# Nanobody designs against a Sulfurihydrogenibium transport-associated OB type 1 domain-containing protein

Target sequence: MNTVEGILESFVTADTISNLKIKTELGEFYCLVLETPQTAEYIKVGKNLKLLLKEGDFILTRERIYPFNSFEAKVKEVEVSEILVRVKLTSGKYEFVALITKQEFEHLSIKPEDYVFLFVKATNIILEV

Starting nanobody (VHH), numbered sequentially along the chain: QVKLQESGGGLVQPGGSLRLSCASSVPISSFNYMGWYRQAPGKQRELVAGIFSSGVTAYADSVKGRFTISRDDAKNTVFLQMNSLTTEDTAVYYCNADTWSSDGDSDYWGQGTQVTVSS

Here is the predicted structure of the unmutated complex.
Amino acid sequence: MNTVEGILESFVTADTISNLKIKTELGEFYCLVLETPQTAEYIKVGKNLKLLLKEGDFILTRERIYPFNSFEAKVKEVEVSEILVRVKLTSGKYEFVALITKQEFEHLSIKPEDYVFLFVKATNIILEV
Amino acid sequence: QVKLQESGGGLVQPGGSLRLSCASSVPISSFNYMGWYRQAPGKQRELVAGIFSSGVTAYADSVKGRFTISRDDAKNTVFLQMNSLTTEDTAVYYCNADTWSSDGDSDYWGQGTQVTVSS
Repeated sequence: MNTVEGILESFVTADTISNLKIKTELGEFYCLVLETPQTAEYIKVGKNLKLLLKEGDFILTRERIYPFNSFEAKVKEVEVSEILVRVKLTSGKYEFVALITKQEFEHLSIKPEDYVFLFVKATNIILEV
Repeated sequence: QVKLQESGGGLVQPGGSLRLSCASSVPISSFNYMGWYRQAPGKQRELVAGIFSSGVTAYADSVKGRFTISRDDAKNTVFLQMNSLTTEDTAVYYCNADTWSSDGDSDYWGQGTQVTVSS
């Protein structure tokens, strides 16, 4: 499980759903939660939050797709199996593990020391509060 | 012991500018995050602006476009440039620093500096 610390910069709430804008050392992350400021105390501007990012939820790309939920990382190790590829990456002080299919790996032509972008959907970010 | 000292507060007219400084007794490169928070009488303390060691910044909506946070690692100082001030900006401004790598208990605060916007 990968983790990133950040602060809640702003949010928009409609009905029972909030879209949280979280600033981190890696940039801007949007996280969608089924909570409101009335049902969750952590939905407060300035709150320190920890983002939990599953290894299998990353999309790796050669170019940045969006200006948010995406960050550049350097490939350190690649462990190739028959179906899956485990990619170890670093970005600033953070270490990440991404789990992708061999099909994705071959398409991207990833090698150690390459720079790639990691992307994660707002619906796939888990908050530790 | 880590100490944070704010300066630059004072009395200013609406539309005016102030520059706040937060000097650290230790290298600010040792912090993952530094921020400015403010508290007006009868209100809760709120985020104004923050800056990460990477240079990423965060701003409350009420100050976006008017305030700029910056850091100078050589001077061990974080700054808040405050432009186009209004009476709603009147508050005590606090400097905060955090070393998330150790845990939440490494959270440091200055004593605060008063900013008063009045004609």

All structures and binding effects described here were computed, not measured.

## 1. W100Y in CDR3

Given W100Y, the candidate was expected to bind far more weakly than the starting design, which served as the first reference. The binder's Trp100 had rested against target Glu5, Gly6 and Ile7, whereas the tyrosine variant could not be placed reliably on the target. A single ring may have covered too little of this stretch to replace the broad indole.

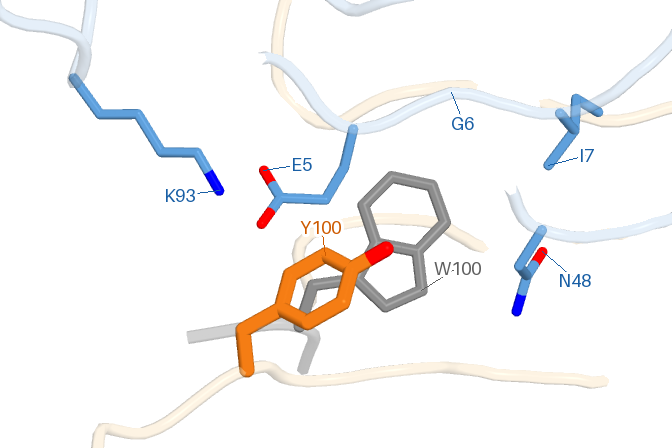
W100Y overlaid on the earlier pose near target Glu5, Gly6 and Ile7, with the old side chain gray, the new one orange and target residues blue. Throughout, dashed lines are the polar contacts of just the one model drawn; the text follows the consensus of the predictions, so the two can differ.

## 2. Y33S in CDR1

With Y33S, predicted affinity fell. The binder's Tyr33 had leaned on target Ile7, but serine made no lasting contact. Binder Tyr37 gained a hydrogen bond to the backbone of target Gly46, while binder Ala58 lost contact with target Glu9. Uncovering the hydrophobic Ile7 plausibly contributed to the decline.

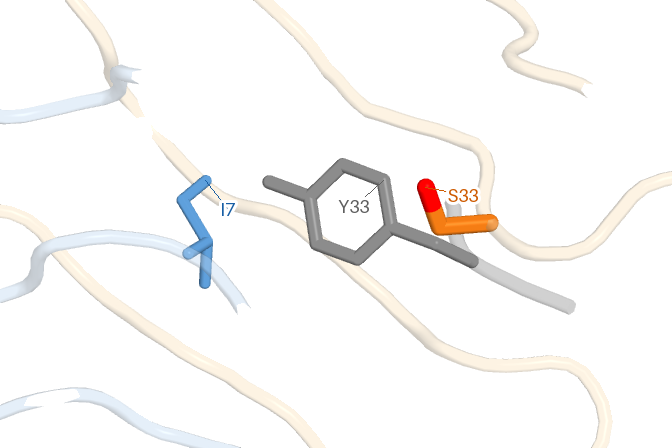
Y33S beside target Ile7.

## 3. F52D in CDR2

The computed affinity conferred by F52D trailed far behind that of the reference. The binder's Phe52 had spanned target Gly6, Ile7, Lys23, Thr24 and Glu25, and with aspartate no dependable pose emerged. The edit probably removed a central nonpolar surface, and it may also have brought a negative charge too close to Glu25.

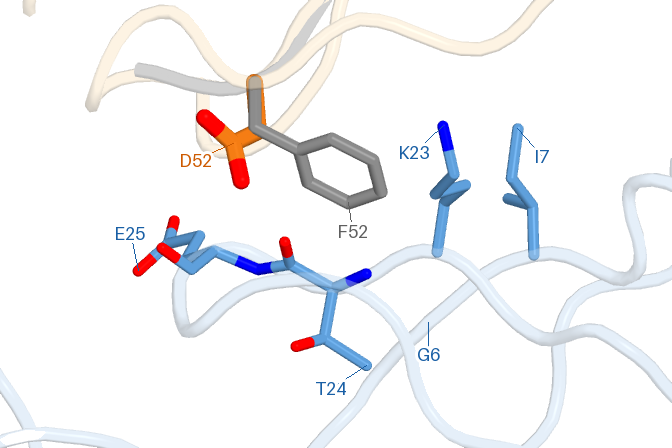
F52D overlaid on the earlier pose among target Gly6, Ile7, Lys23, Thr24 and Glu25.

## 4. N32F in CDR1

The N32F candidate was predicted to fall well short of the reference. The binder's Asn32 had only grazed target Glu25 and Lys93, yet phenylalanine left the binding arrangement uncertain. Such light contacts did not explain the loss, although a bulky hydrophobic ring may have suited this charged edge poorly.

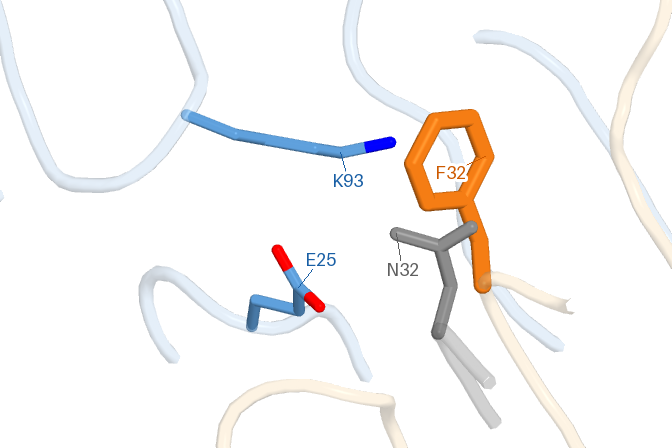
N32F near target Glu25 and Lys93.

## 5. D107E in CDR3

With D107E, modelled affinity rose, and the candidate became the reference. The edit kept the negative charge and lengthened the side chain by one methylene. Neither residue touched the target consistently in this comparison, so the contacts left the gain unexplained.

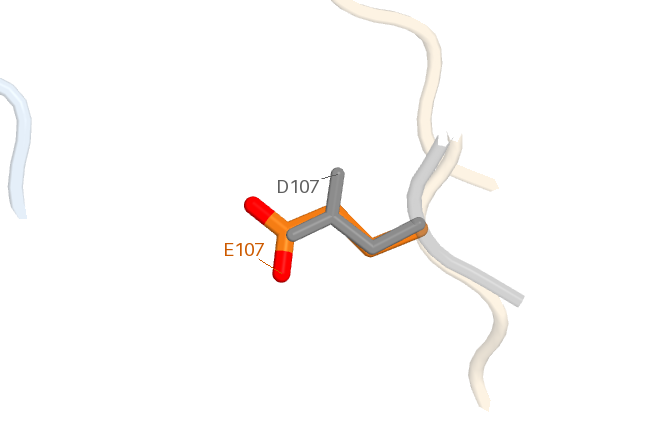
D107E, with no target residue close enough to be drawn.

## 6. S53W in CDR2

The affinity predicted for S53W lay far below that of the reference. The binder's Ser53 had formed a hydrogen bond with target Glu25, which tryptophan merely brushed. Next door, binder Ser54 lost its bond to the Glu25 backbone, although binder Val56 gained contact with that residue. The large ring may have disturbed how the loop sat against the target.

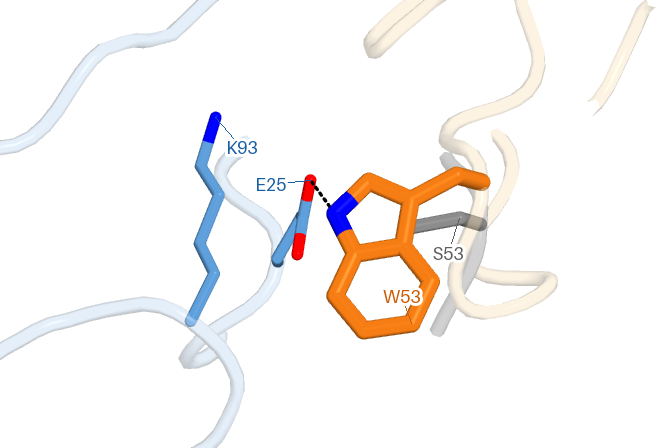
S53W near target Glu25 and Lys93.

## 7. S54G and A58I in CDR2

Given S54G and A58I together, the candidate was expected to surpass the reference in binding, and both edits were carried forward. The binder's Ser54 had touched target Glu25 and bonded to its backbone, while Gly54 bonded to Glu25 through its own backbone. Binder Ala58 had contacted target Glu9 and Lys23 in the reference, and the larger Ile58 reached Ile7 as well.

Binder Tyr37 also settled against target Gly46 and bonded to its backbone. Meanwhile, binder Ser53, Thr57 and Tyr59 lost hydrogen bonds to target Glu25, Lys23 and Glu9, respectively. Fuller nonpolar packing or a more accommodating turn may have outweighed those losses, but neither edit was tested alone.

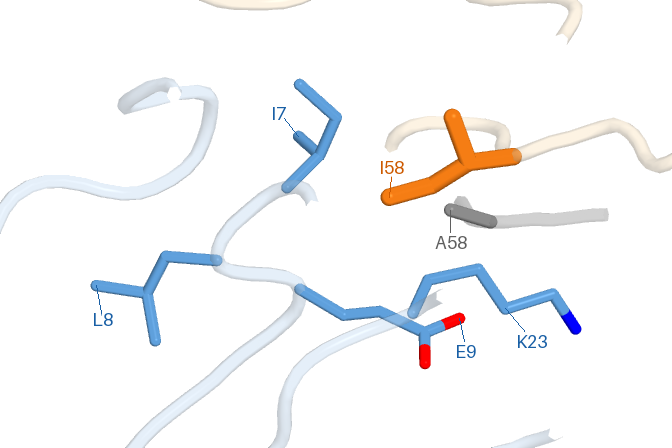
A58I among target Ile7, Leu8, Glu9 and Lys23.

## 8. Y33F in CDR1

With Y33F, predicted binding weakened. Phenylalanine still lay against target Ile7, but hydrogen bonds elsewhere disappeared, between binder Asn32 and target Lys93 and between the binder's Trp100 backbone and target Lys50. Binder Leu47 also lost contact with target Val45. Covering Ile7 was apparently not enough, and the tyrosine hydroxyl may have helped position neighboring residues.

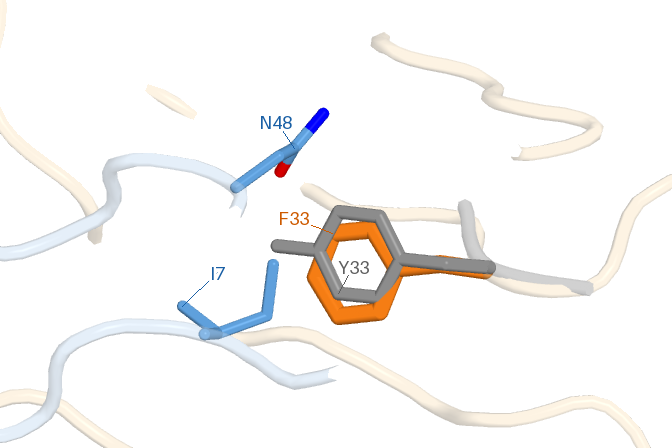
Y33F near target Ile7 and Asn48.

## 9. V56I in CDR2

The modelled affinity conferred by V56I trailed that of the reference by a wide margin. Both side chains packed against target Lys23 and Glu25, and binder Ser53 regained its bond to Glu25. The losses appeared in CDR3, where binder Trp100 let go of target Lys50 and binder Glu107 lost a hydrogen bond to target Asn48 seen in the current reference. One extra methyl group may have shifted the whole binder, although the local contacts showed no cause.

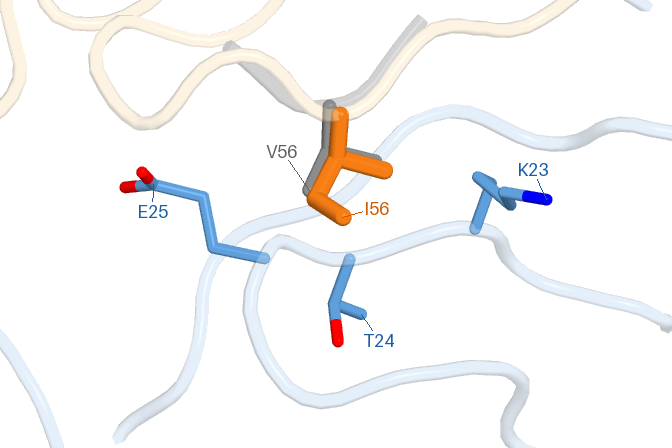
V56I beside target Lys23, Thr24 and Glu25.

## 10. I58D in CDR2

Given I58D, the candidate was expected to bind much less well than the reference. The binder's Ile58 had fitted against target Ile7, Glu9 and Lys23, and the aspartate variant found no convincing pose. Despite the nearby lysine, a carboxylate probably made a poor neighbor for hydrophobic Ile7 and acidic Glu9.

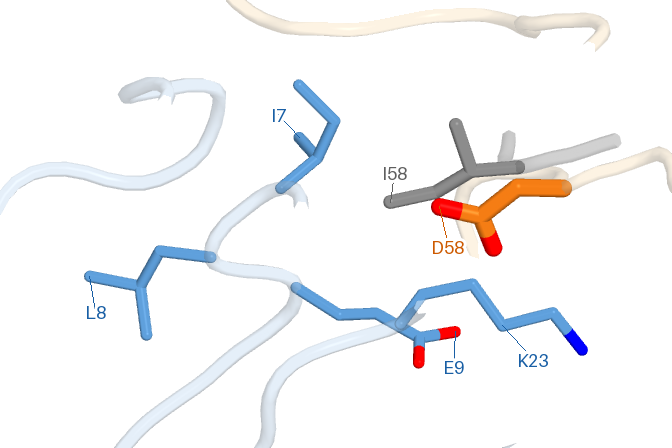
I58D among target Ile7, Leu8, Glu9 and Lys23.

## 11. F52L in CDR2 and W100Y in CDR3

With F52L and W100Y, computed affinity dropped sharply, and the complex could not be modelled with confidence. Binder Phe52 had still covered the target patch around Ile7 and Thr24. Binder Trp100 by now touched target Asn48 and Lys50 as well as Glu5 through Ile7, with hydrogen bonds to the Leu49 backbone and to Lys50. Both edits shrank broad contact surfaces. Since W100Y alone had already fared badly, the effect of leucine remained unknown.

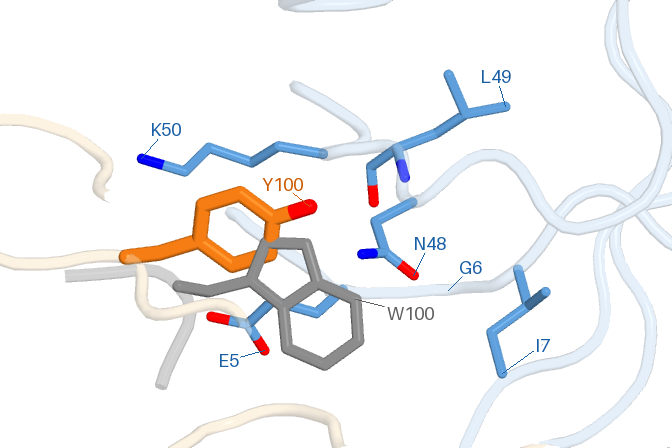
W100Y near target Glu5, Gly6, Ile7, Asn48, Leu49 and Lys50.

## 12. E107G in CDR3

The predicted affinity of the E107G candidate was lower than that of the reference. The binder's Glu107 had been hydrogen bonded to target Asn48, whereas glycine made no persistent contact. Glutamate had now outperformed both aspartate and glycine, perhaps through its reach or its influence on the loop. The bond itself was an incomplete explanation, having been absent when glutamate was introduced.

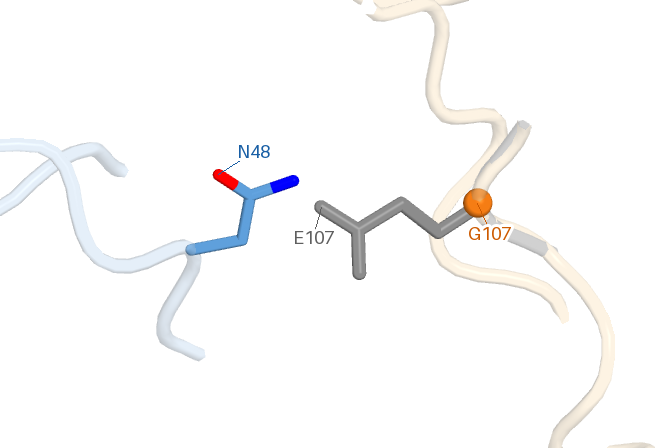
E107G near target Asn48.

## 13. S53V in CDR2 and S102L in CDR3

Given S53V and S102L, the candidate was predicted to bind far worse than the reference. Binder Ser53 had lightly touched target Glu25 and Lys93, and binder Ser102 had skimmed target Lys50. With both replaced, no reliable pose was found. Each edit put a hydrophobic group beside charged residues, a plausible cost that could not be assigned to either one.

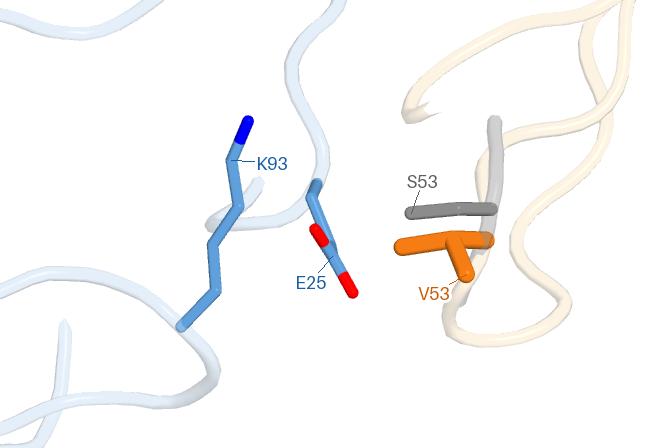
S53V near target Glu25 and Lys93.

## 14. Y33V in CDR1

With Y33V, expected affinity declined. Valine kept the contact with target Ile7, but binder Trp100 lost its own contact there and its backbone bond to target Lys50. The bond from binder Asn32 to target Lys93 also vanished, while binder Asp105 gained a salt bridge to Lys50. The overlap with Y33F suggested that tyrosine supported its surroundings in a way these nonpolar replacements did not.

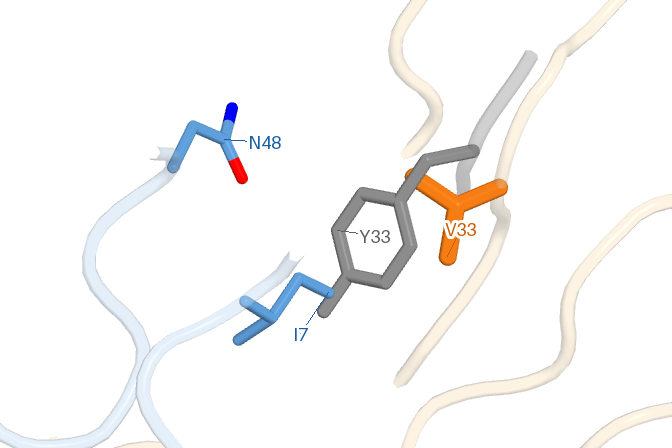
Y33V near target Ile7 and Asn48.

## 15. F52Y in CDR2 and S102T in CDR3

The computed affinity conferred by F52Y and S102T fell far short of the reference, and the candidate's placement was uncertain. A hydroxyl may have been hard to accommodate where binder Phe52 had met target Gly6, Ile7 and Lys23 through Glu25. However, threonine also added a branch where binder Ser102 had grazed target Lys50, so the cause remained unresolved.

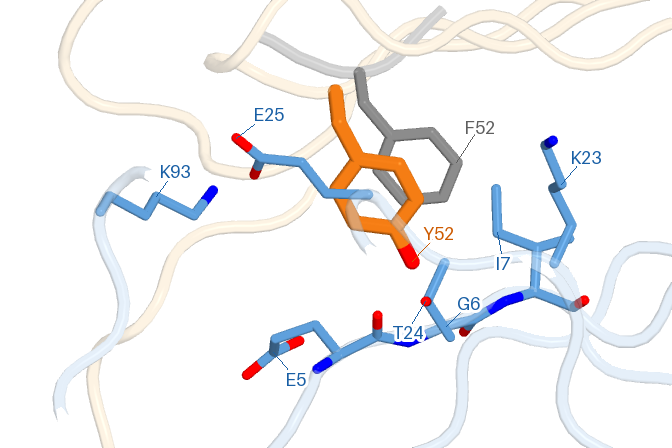
F52Y among target Glu5, Gly6, Ile7, Lys23, Thr24, Glu25 and Lys93.

## 16. D98I in CDR3

Given D98I, the candidate was expected to bind better than the reference, and the edit was kept. The binder's Asp98 had both touched and hydrogen bonded to target Asn48, while isoleucine retained only the packing. Binder Trp100 gained a bond to Asn48 but left target Gly6 and Ile7. Binder Asp105 formed a salt bridge with target Lys50, and binder Asn32 lost its bond to target Lys93. Removing a charge from the interface may have lowered the cost of shedding water while neighbors supplied the polar contacts.

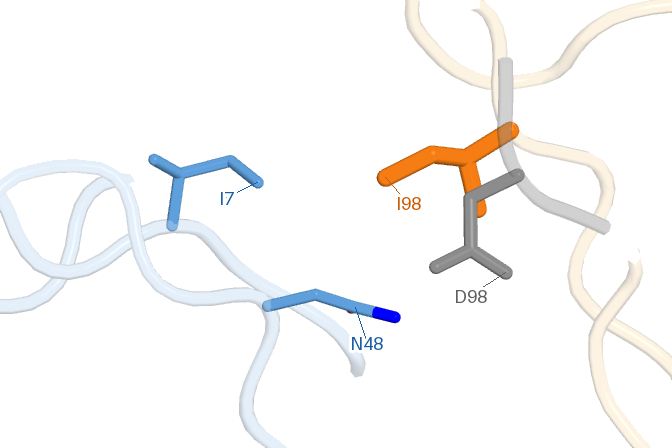
D98I near target Ile7 and Asn48.

## The resulting design

The best design combined S54G, A58I, D98I and D107E. It was predicted to bind far better than the starting nanobody, with a confidently modelled interface.

Final sequence: QVKLQESGGGLVQPGGSLRLSCASSVPISSFNYMGWYRQAPGKQRELVAGIFSGGVTIYADSVKGRFTISRDDAKNTVFLQMNSLTTEDTAVYYCNAITWSSDGDSEYWGQGTQVTVSS

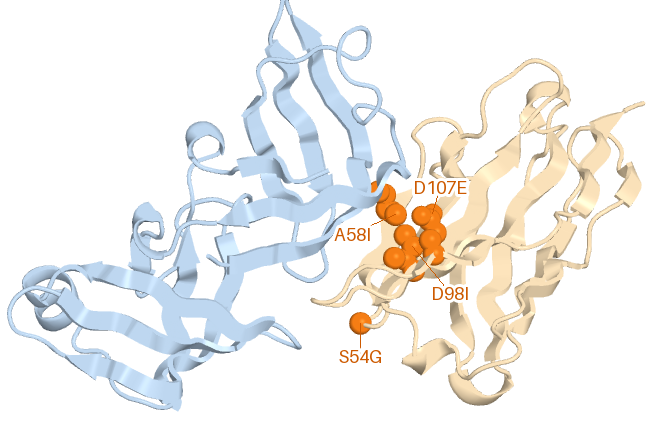
The final complex, with the target pale blue, the binder pale orange and side chains that differ from the start shown as orange spheres.

## What the predictions favored

The predictions favored hydrophobic coverage of target Ile7 and its neighbors by binder Tyr33, Phe52 and Ile58. Tyrosine beat every alternative tried at 33, and no candidate lacking Phe52 held a reliable pose. In the binder's CDR2, Val56 was preferred to isoleucine beside target Lys23. Gly54 bonded to target Glu25, although its benefit was never separated from that of Ile58.

Around target Glu5, Asn48 and Lys50, the preferred binder offered a broad Trp100, a nonpolar Ile98 and an acidic Asp105, with glutamate at 107. Its framework residues Tyr37, Arg45 and Leu47 held the target loop and strand at Lys44 through Gly46, but were never varied.

The predictions argued against aspartate at binder positions 52 and 58, tyrosine at 100, and bulky aromatics at 32 and 53 beside the charged edge of the target. Small polar residues remained the safer choice at 32, 53 and 102, though 102 was changed only in combination.